The BTB domain of human KCTD7 posed a problem of mixed chemistry: its site set methionines and aromatic rings among acidic and basic side chains. A binder had to cover nonpolar surface while accommodating groups that prefer water.

Target sequence: EVVPLNIGGAHFTTRLSTLRCYEDTMLAAMFSGRHYIPTDSEGRYFIDRDGTHFGDVLNFLRSGDLPPRERVRAVYKEAQYYAIGPLLEQLENMQPLKG

Starting minibinder, 77 residues: MSRIRYIANVLRDRFGRFGEDDIDRAERVVDEAGPDSEEARRAVRNLTKKFLKKLKAEKNPNLTDAFPLKFFIEKLQ

Folding the sequences together gives this model.
């Protein structure tokens, strides 16, 4: 199933399975069918968050890829919001967060 | 860090406007009963439910903030 997303004006398209691959996350819960997510005027599921680095979050969910160090803090902030534990752990072991 | 302690920290950091006194009381339960105790779980869950009600009562609520609160209530059942 393909899911169209609008994260603070940034548009993304991904599979439902990508969004839900880690079950114990807020992102998975949002798309579990148990919660209403409003849509924008184009029918995209709208999340009122900064979408600038959401692509990095999706790439982690897709393939385990991590952002370059200059984006680590910004991605970490979003990973906290979505409660993506595996991503948080990886970022905490990277500079500048490590130490 | 325990899940209960983590959630309490998020409530203070992001939702402190809804009542730091209530957070302080819940944190005392976590400290006294232990961060993995049933008492701590209930205290933080009840605090989260209270904050969700306060969010919904705001004049112009940001419904994006409701998702973390609903998620935490689920995780603490």
């Amino acid at each position: 199933e393909v899911v169209p997303l609008n994260i603070g004006g940034a548009h993304f398209t991904t599979r439902l399975s990508t969004l839900r691959c880690y079950e114990d996350t807020m992102l998975a819960a949002m798309f579990s069918g148990r919660h209403y997510i409003p849509t924008d005027s184009e029918g995209r599921y709208f999340i009122d968050r900064d979408g600038t680095h959401f692509g990095d979050v999706l790439n982690f969910l897709r393939s385990g890829d991590l952002p370059p160090r200059e984006r680590v803090r910004a991605v970490y902030k979003e990973a906290q919001y979505y409660a993506i534990g595996p991503l948080l752990e990886q970022l905490e072991n990277m500079q500048p967060l490590k130490g | 860090m325990s899940r209960i302690r983590y959630i309490a920290n998020v409530l203070r950091d992001r939702f402190g406007r809804f009542g730091e006194d209530d957070i302080d009381r819940a944190e005392r339960v976590v400290d006294e009963a232990g961060p993995d105790s049933e008492e701590a779980r209930r205290a933080v869950r009840n605090l989260t439910k209270k904050f969700l009600k306060k969010l919904k009562a705001e004049k112009n609520p940001n419904l994006t903030d409701a998702f973390p609160l609903k998620f935490f209530i689920e995780k603490l059942q």

All structures and binding effects described here were inferred by computation rather than observed. Each mutant carried binder substitutions made in the working design, the best design up to that point.

## Lys75 to His

Binder Lys75, in helix 4, formed a salt bridge with target Asp24. Taken on its own, its substitution by His was predicted to be binding-neutral, and it was not kept. His75 lay against target Ala29 and hydrogen-bonded to Arg34, perhaps offsetting the lost bridge.

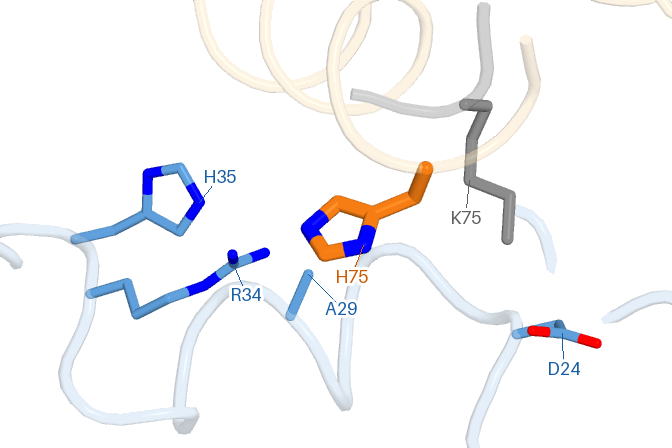
Lys75 (old side chain, gray) to His (new, orange) is shown with target Asp24, Ala29 and Arg34 (blue). Here and below, any dashes link polar atoms that lie close in one sampled model; the text counts only contacts that most of the models share.

## Thr64 to Arg, Phe67 to Ile

In helix 4, Thr64 contacted target Asp48, Arg49 and Tyr81, while binder Phe67 rested against target Met26, Met30, His35 and Ile37. Set against the working design, the double mutant was a weaker predicted binder. It could not be placed reliably. Repulsion from target Arg49 or loss of the ring may have contributed.

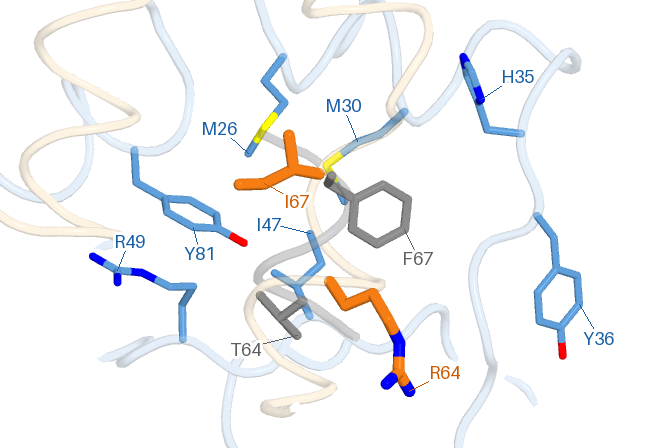
Thr64 to Arg and Phe67 to Ile are shown with target Met26, Met30, Arg49 and Tyr81.

## Phe71 to Met

Phe71, also in helix 4, covered target Thr25, Met26, Ala29 and Ala83. Substitution by Met was computed to reduce affinity. No dependable binding geometry emerged, but a flexible chain probably covered this patch less well than a flat ring.

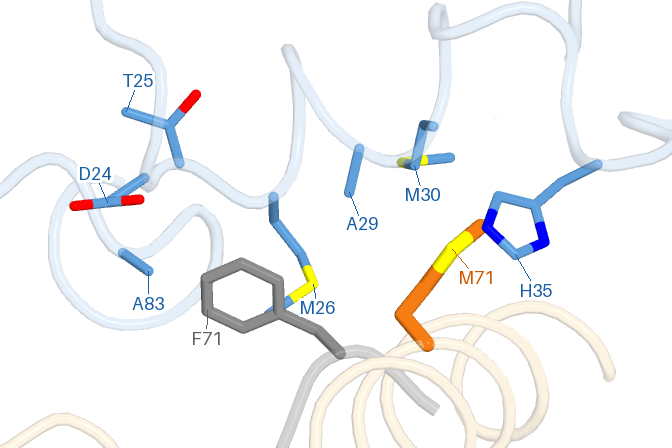
Phe71 to Met is shown with target Thr25, Met26, Ala29 and Ala83.

## Phe67 to Val

Val alone replaced the ring that lay against target Met26, Met30, His35 and Ile37. This mutant was predicted to underperform the working design. Its placement was uncertain; Val, though hydrophobic, was probably too short, and its branching suits helices poorly.

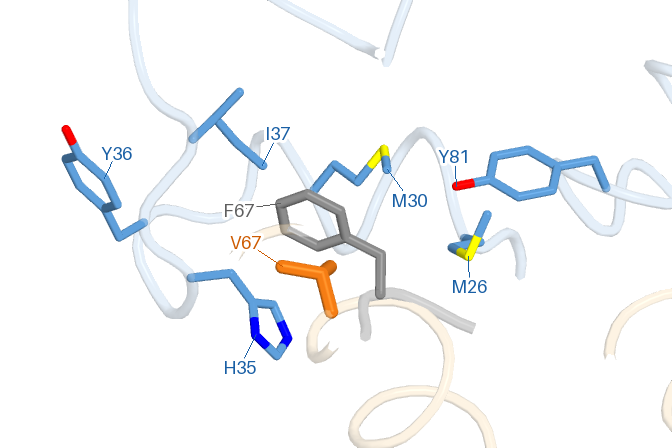
Phe67 to Val is shown with target Met26, Met30, His35 and Ile37.

## Asn62 to Tyr, Phe67 to Glu, Phe71 to Met

Loop residue Asn62 grazed target Asp48, and both phenylalanines touched target Met26. Together, the substitutions were predicted to disfavor binding. The complex was poorly defined. Met71 had already fared badly alone, and Glu67 presumably brought charge onto nonpolar surface.

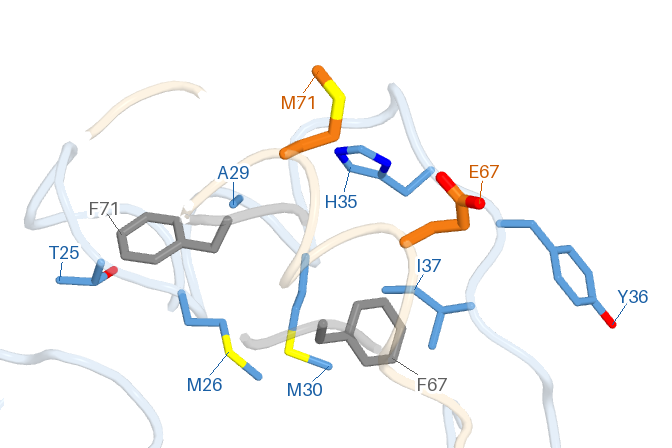
Phe67 to Glu and Phe71 to Met are shown with target Met26, Ala29, Met30 and His35.

## Arg14 to Asp

Arg14, in helix 1, leaned on target Tyr81, close to target Arg49. The Asp mutant was a far stronger predicted binder and became the working design. Asp14 formed a salt bridge with Arg49, so repulsion had probably become attraction. Binder Tyr6 and Asn9 also gained hydrogen bonds to target Glu92 and Gln80, respectively.

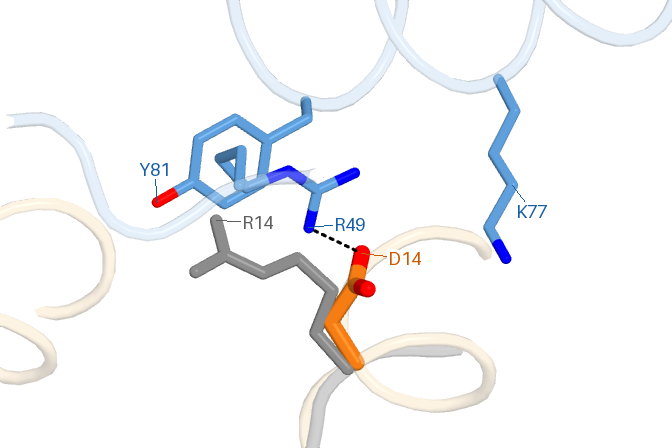
Arg14 to Asp is shown near target Arg49 and Tyr81, with the old binder overlaid on the new pose.

## Asp13 to Glu

Neighboring Asp13 only brushed target Lys77. Substitution by Glu was computed to reduce affinity greatly. Glu13 made no lasting contact, binder Tyr6 lost target Glu92, and binder Arg3 lost target Asp24. Why one added methylene cost so much remained unclear.

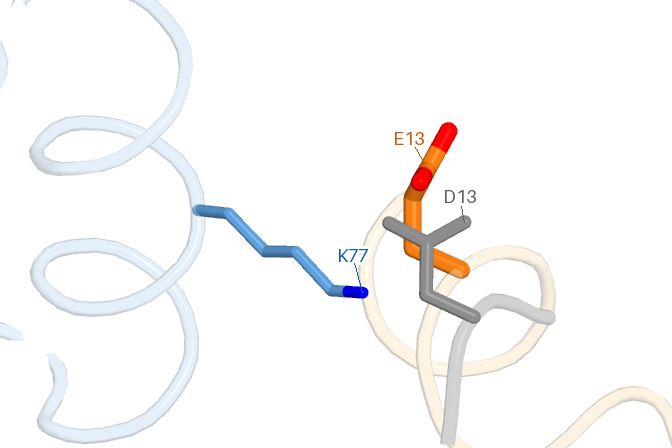
Asp13 to Glu is shown with target Lys77.

## Thr48 to Ala, Phe72 to Tyr

Binder Thr48, in helix 3, had no stable target contact, while Phe72, in helix 4, touched target Met26. The mutant was predicted to outbind the working design, and both substitutions were kept. Tyr72 retained that packing and hydrogen-bonded to the backbone of target Tyr81, whereas Ala48 remained unengaged. The added hydroxyl was a plausible contributor, but neither substitution was tested alone.

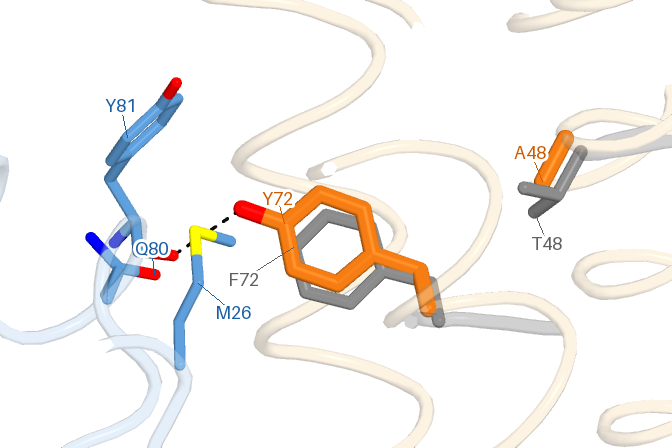
Thr48 to Ala and Phe72 to Tyr are shown with target Met26 and Tyr81.

## Arg3 to Met

By now Arg3, in helix 1, had lost its salt bridge to target Asp24. Taken on its own, Met was predicted to favor binding slightly, and it was carried forward. It settled against target Ala83, probably adding a little hydrophobic contact.

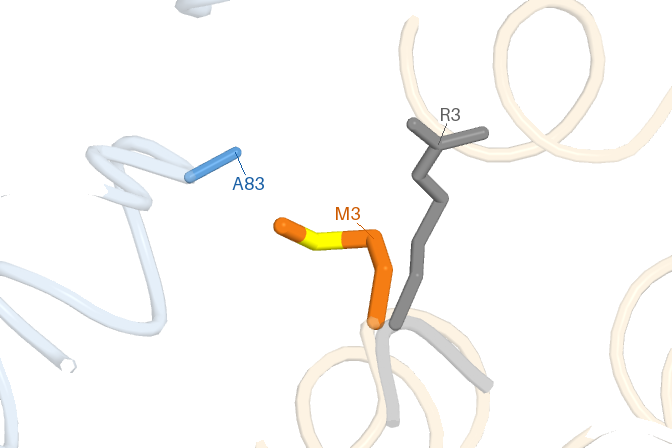
Arg3 to Met is shown with target Ala83.

## Ile73 to Leu

Ile73, in helix 4, made no persistent target contact. The Leu mutant was modelled as an equivalent binder and was not adopted. Leu73 likewise found no partner, which probably explained the indifference.

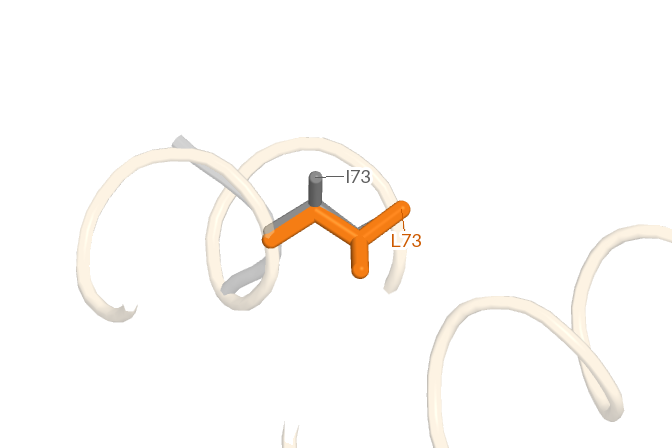
Ile73 to Leu is shown with no target residue nearby.

## Tyr6 to Leu

Tyr6, in helix 1, packed against target Tyr76, Gln80, Leu88 and Glu92, hydrogen-bonding to the last. Substitution by Leu was computed to reduce affinity. Leu6 merely skimmed target Gln80 and Leu88, suggesting that the ring's reach, its hydroxyl or both mattered.

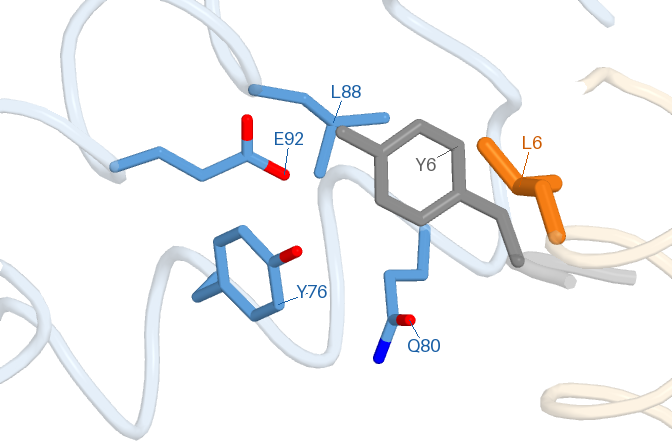
Tyr6 to Leu is shown with target Tyr76, Gln80, Leu88 and Glu92.

## Lys59 to Pro, Pro68 to Ala, Lys75 to Met

Loop residue Lys59 had no regular target partner. In helix 4, Pro68 touched target Met26 and Tyr81, while binder Lys75 contacted target Ala83 and the Asp24 backbone. The triple mutant was predicted to outbind the working design and replaced it. Ala68 kept both partners, Met75 only grazed the target, and Pro59 stayed unengaged. Binder Asn62 gained a hydrogen bond to the backbone of target Asp48. Moving the proline may have adjusted the loop and helix, although individual contributions were unresolved.

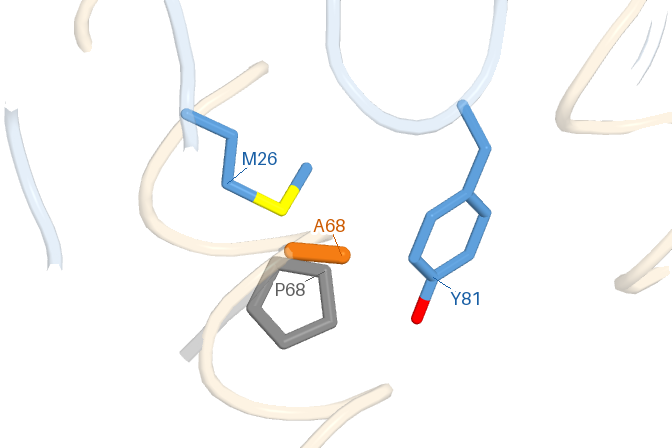
Pro68 to Ala is shown with target Met26 and Tyr81.

## Asp14 to Tyr

Binder Asp14 was paired with target Arg49. Taken on its own, substitution by Tyr was predicted to disfavor binding. Tyr14 packed against target Lys77 and Tyr81 and hydrogen-bonded to the Lys77 backbone, apparently too little to repay the lost salt bridge.

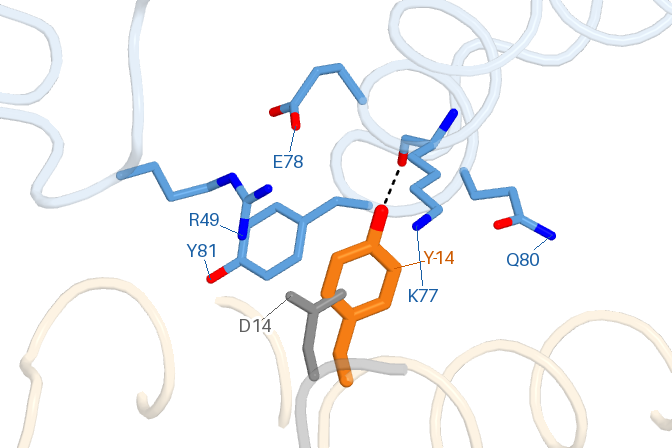
Asp14 to Tyr is shown with target Arg49, Lys77 and Tyr81.

## Ala68 to Pro

This reversion restored proline where Ala68 met target Met26 and Tyr81. Set against the working design, it was a slightly weaker predicted binder. Pro68 touched the same residues, but binder Thr64 lost target Ile47. Alanine therefore seemed modestly helpful, perhaps through better helix geometry.

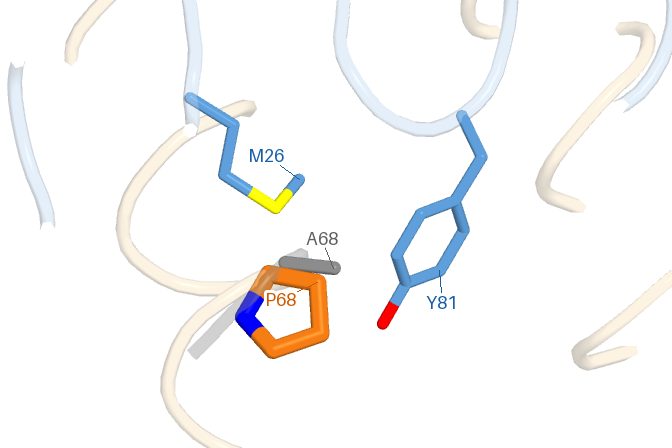
Ala68 to Pro is shown with target Met26 and Tyr81.

## Asp13 to Arg

Binder Asp13 still lay at the fringe of target Lys77. Substitution by Arg was computed to be affinity-neutral and was not kept. Arg13 packed against target Lys77 and hydrogen-bonded to Gln80, while binder Asn9 lost its own Gln80 bond, possibly an even trade. Length alone thus could not explain the Glu result.

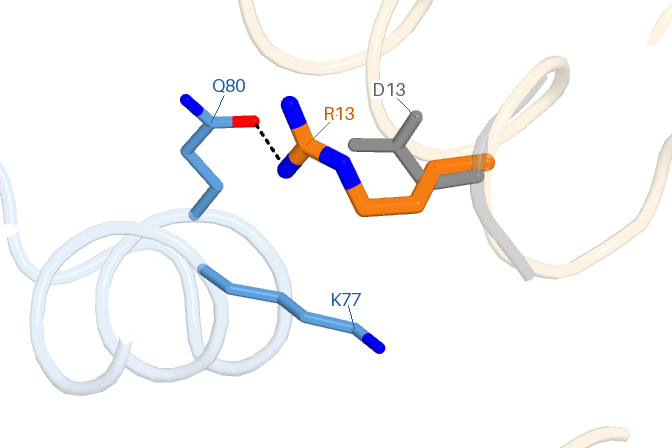
Asp13 to Arg is shown with target Lys77 and Gln80.

## The final design

The best design combined Arg3 to Met, Arg14 to Asp, Thr48 to Ala, Lys59 to Pro, Pro68 to Ala, Phe72 to Tyr and Lys75 to Met. It was predicted to bind far better than the start, with a confidently modelled interface.

Final sequence: MSMIRYIANVLRDDFGRFGEDDIDRAERVVDEAGPDSEEARRAVRNLAKKFLKKLKAEPNPNLTDAFALKFYIEMLQ

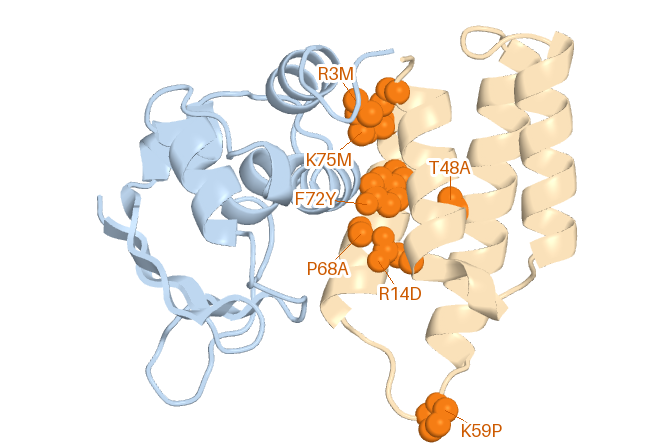
The final complex is shown with the target pale blue, the binder pale orange and substituted side chains as orange spheres.

The predictions favored an aromatic cluster on binder helix 4 around target Met26: Phe67 and Phe71, a small Ala68, and Tyr72 reaching the backbone of target Tyr81. Binder Asn62 and Thr64 added hydrogen bonds to the backbone of target Asp48. On helix 1, the predictions favored an acidic side chain at position 14 opposite target Arg49, Tyr6 reaching target Glu92 and, slightly, Met3. They disfavored aliphatic replacements for the rings at binder positions 6, 67 and 71, Arg or Tyr at 14, and Glu at 13.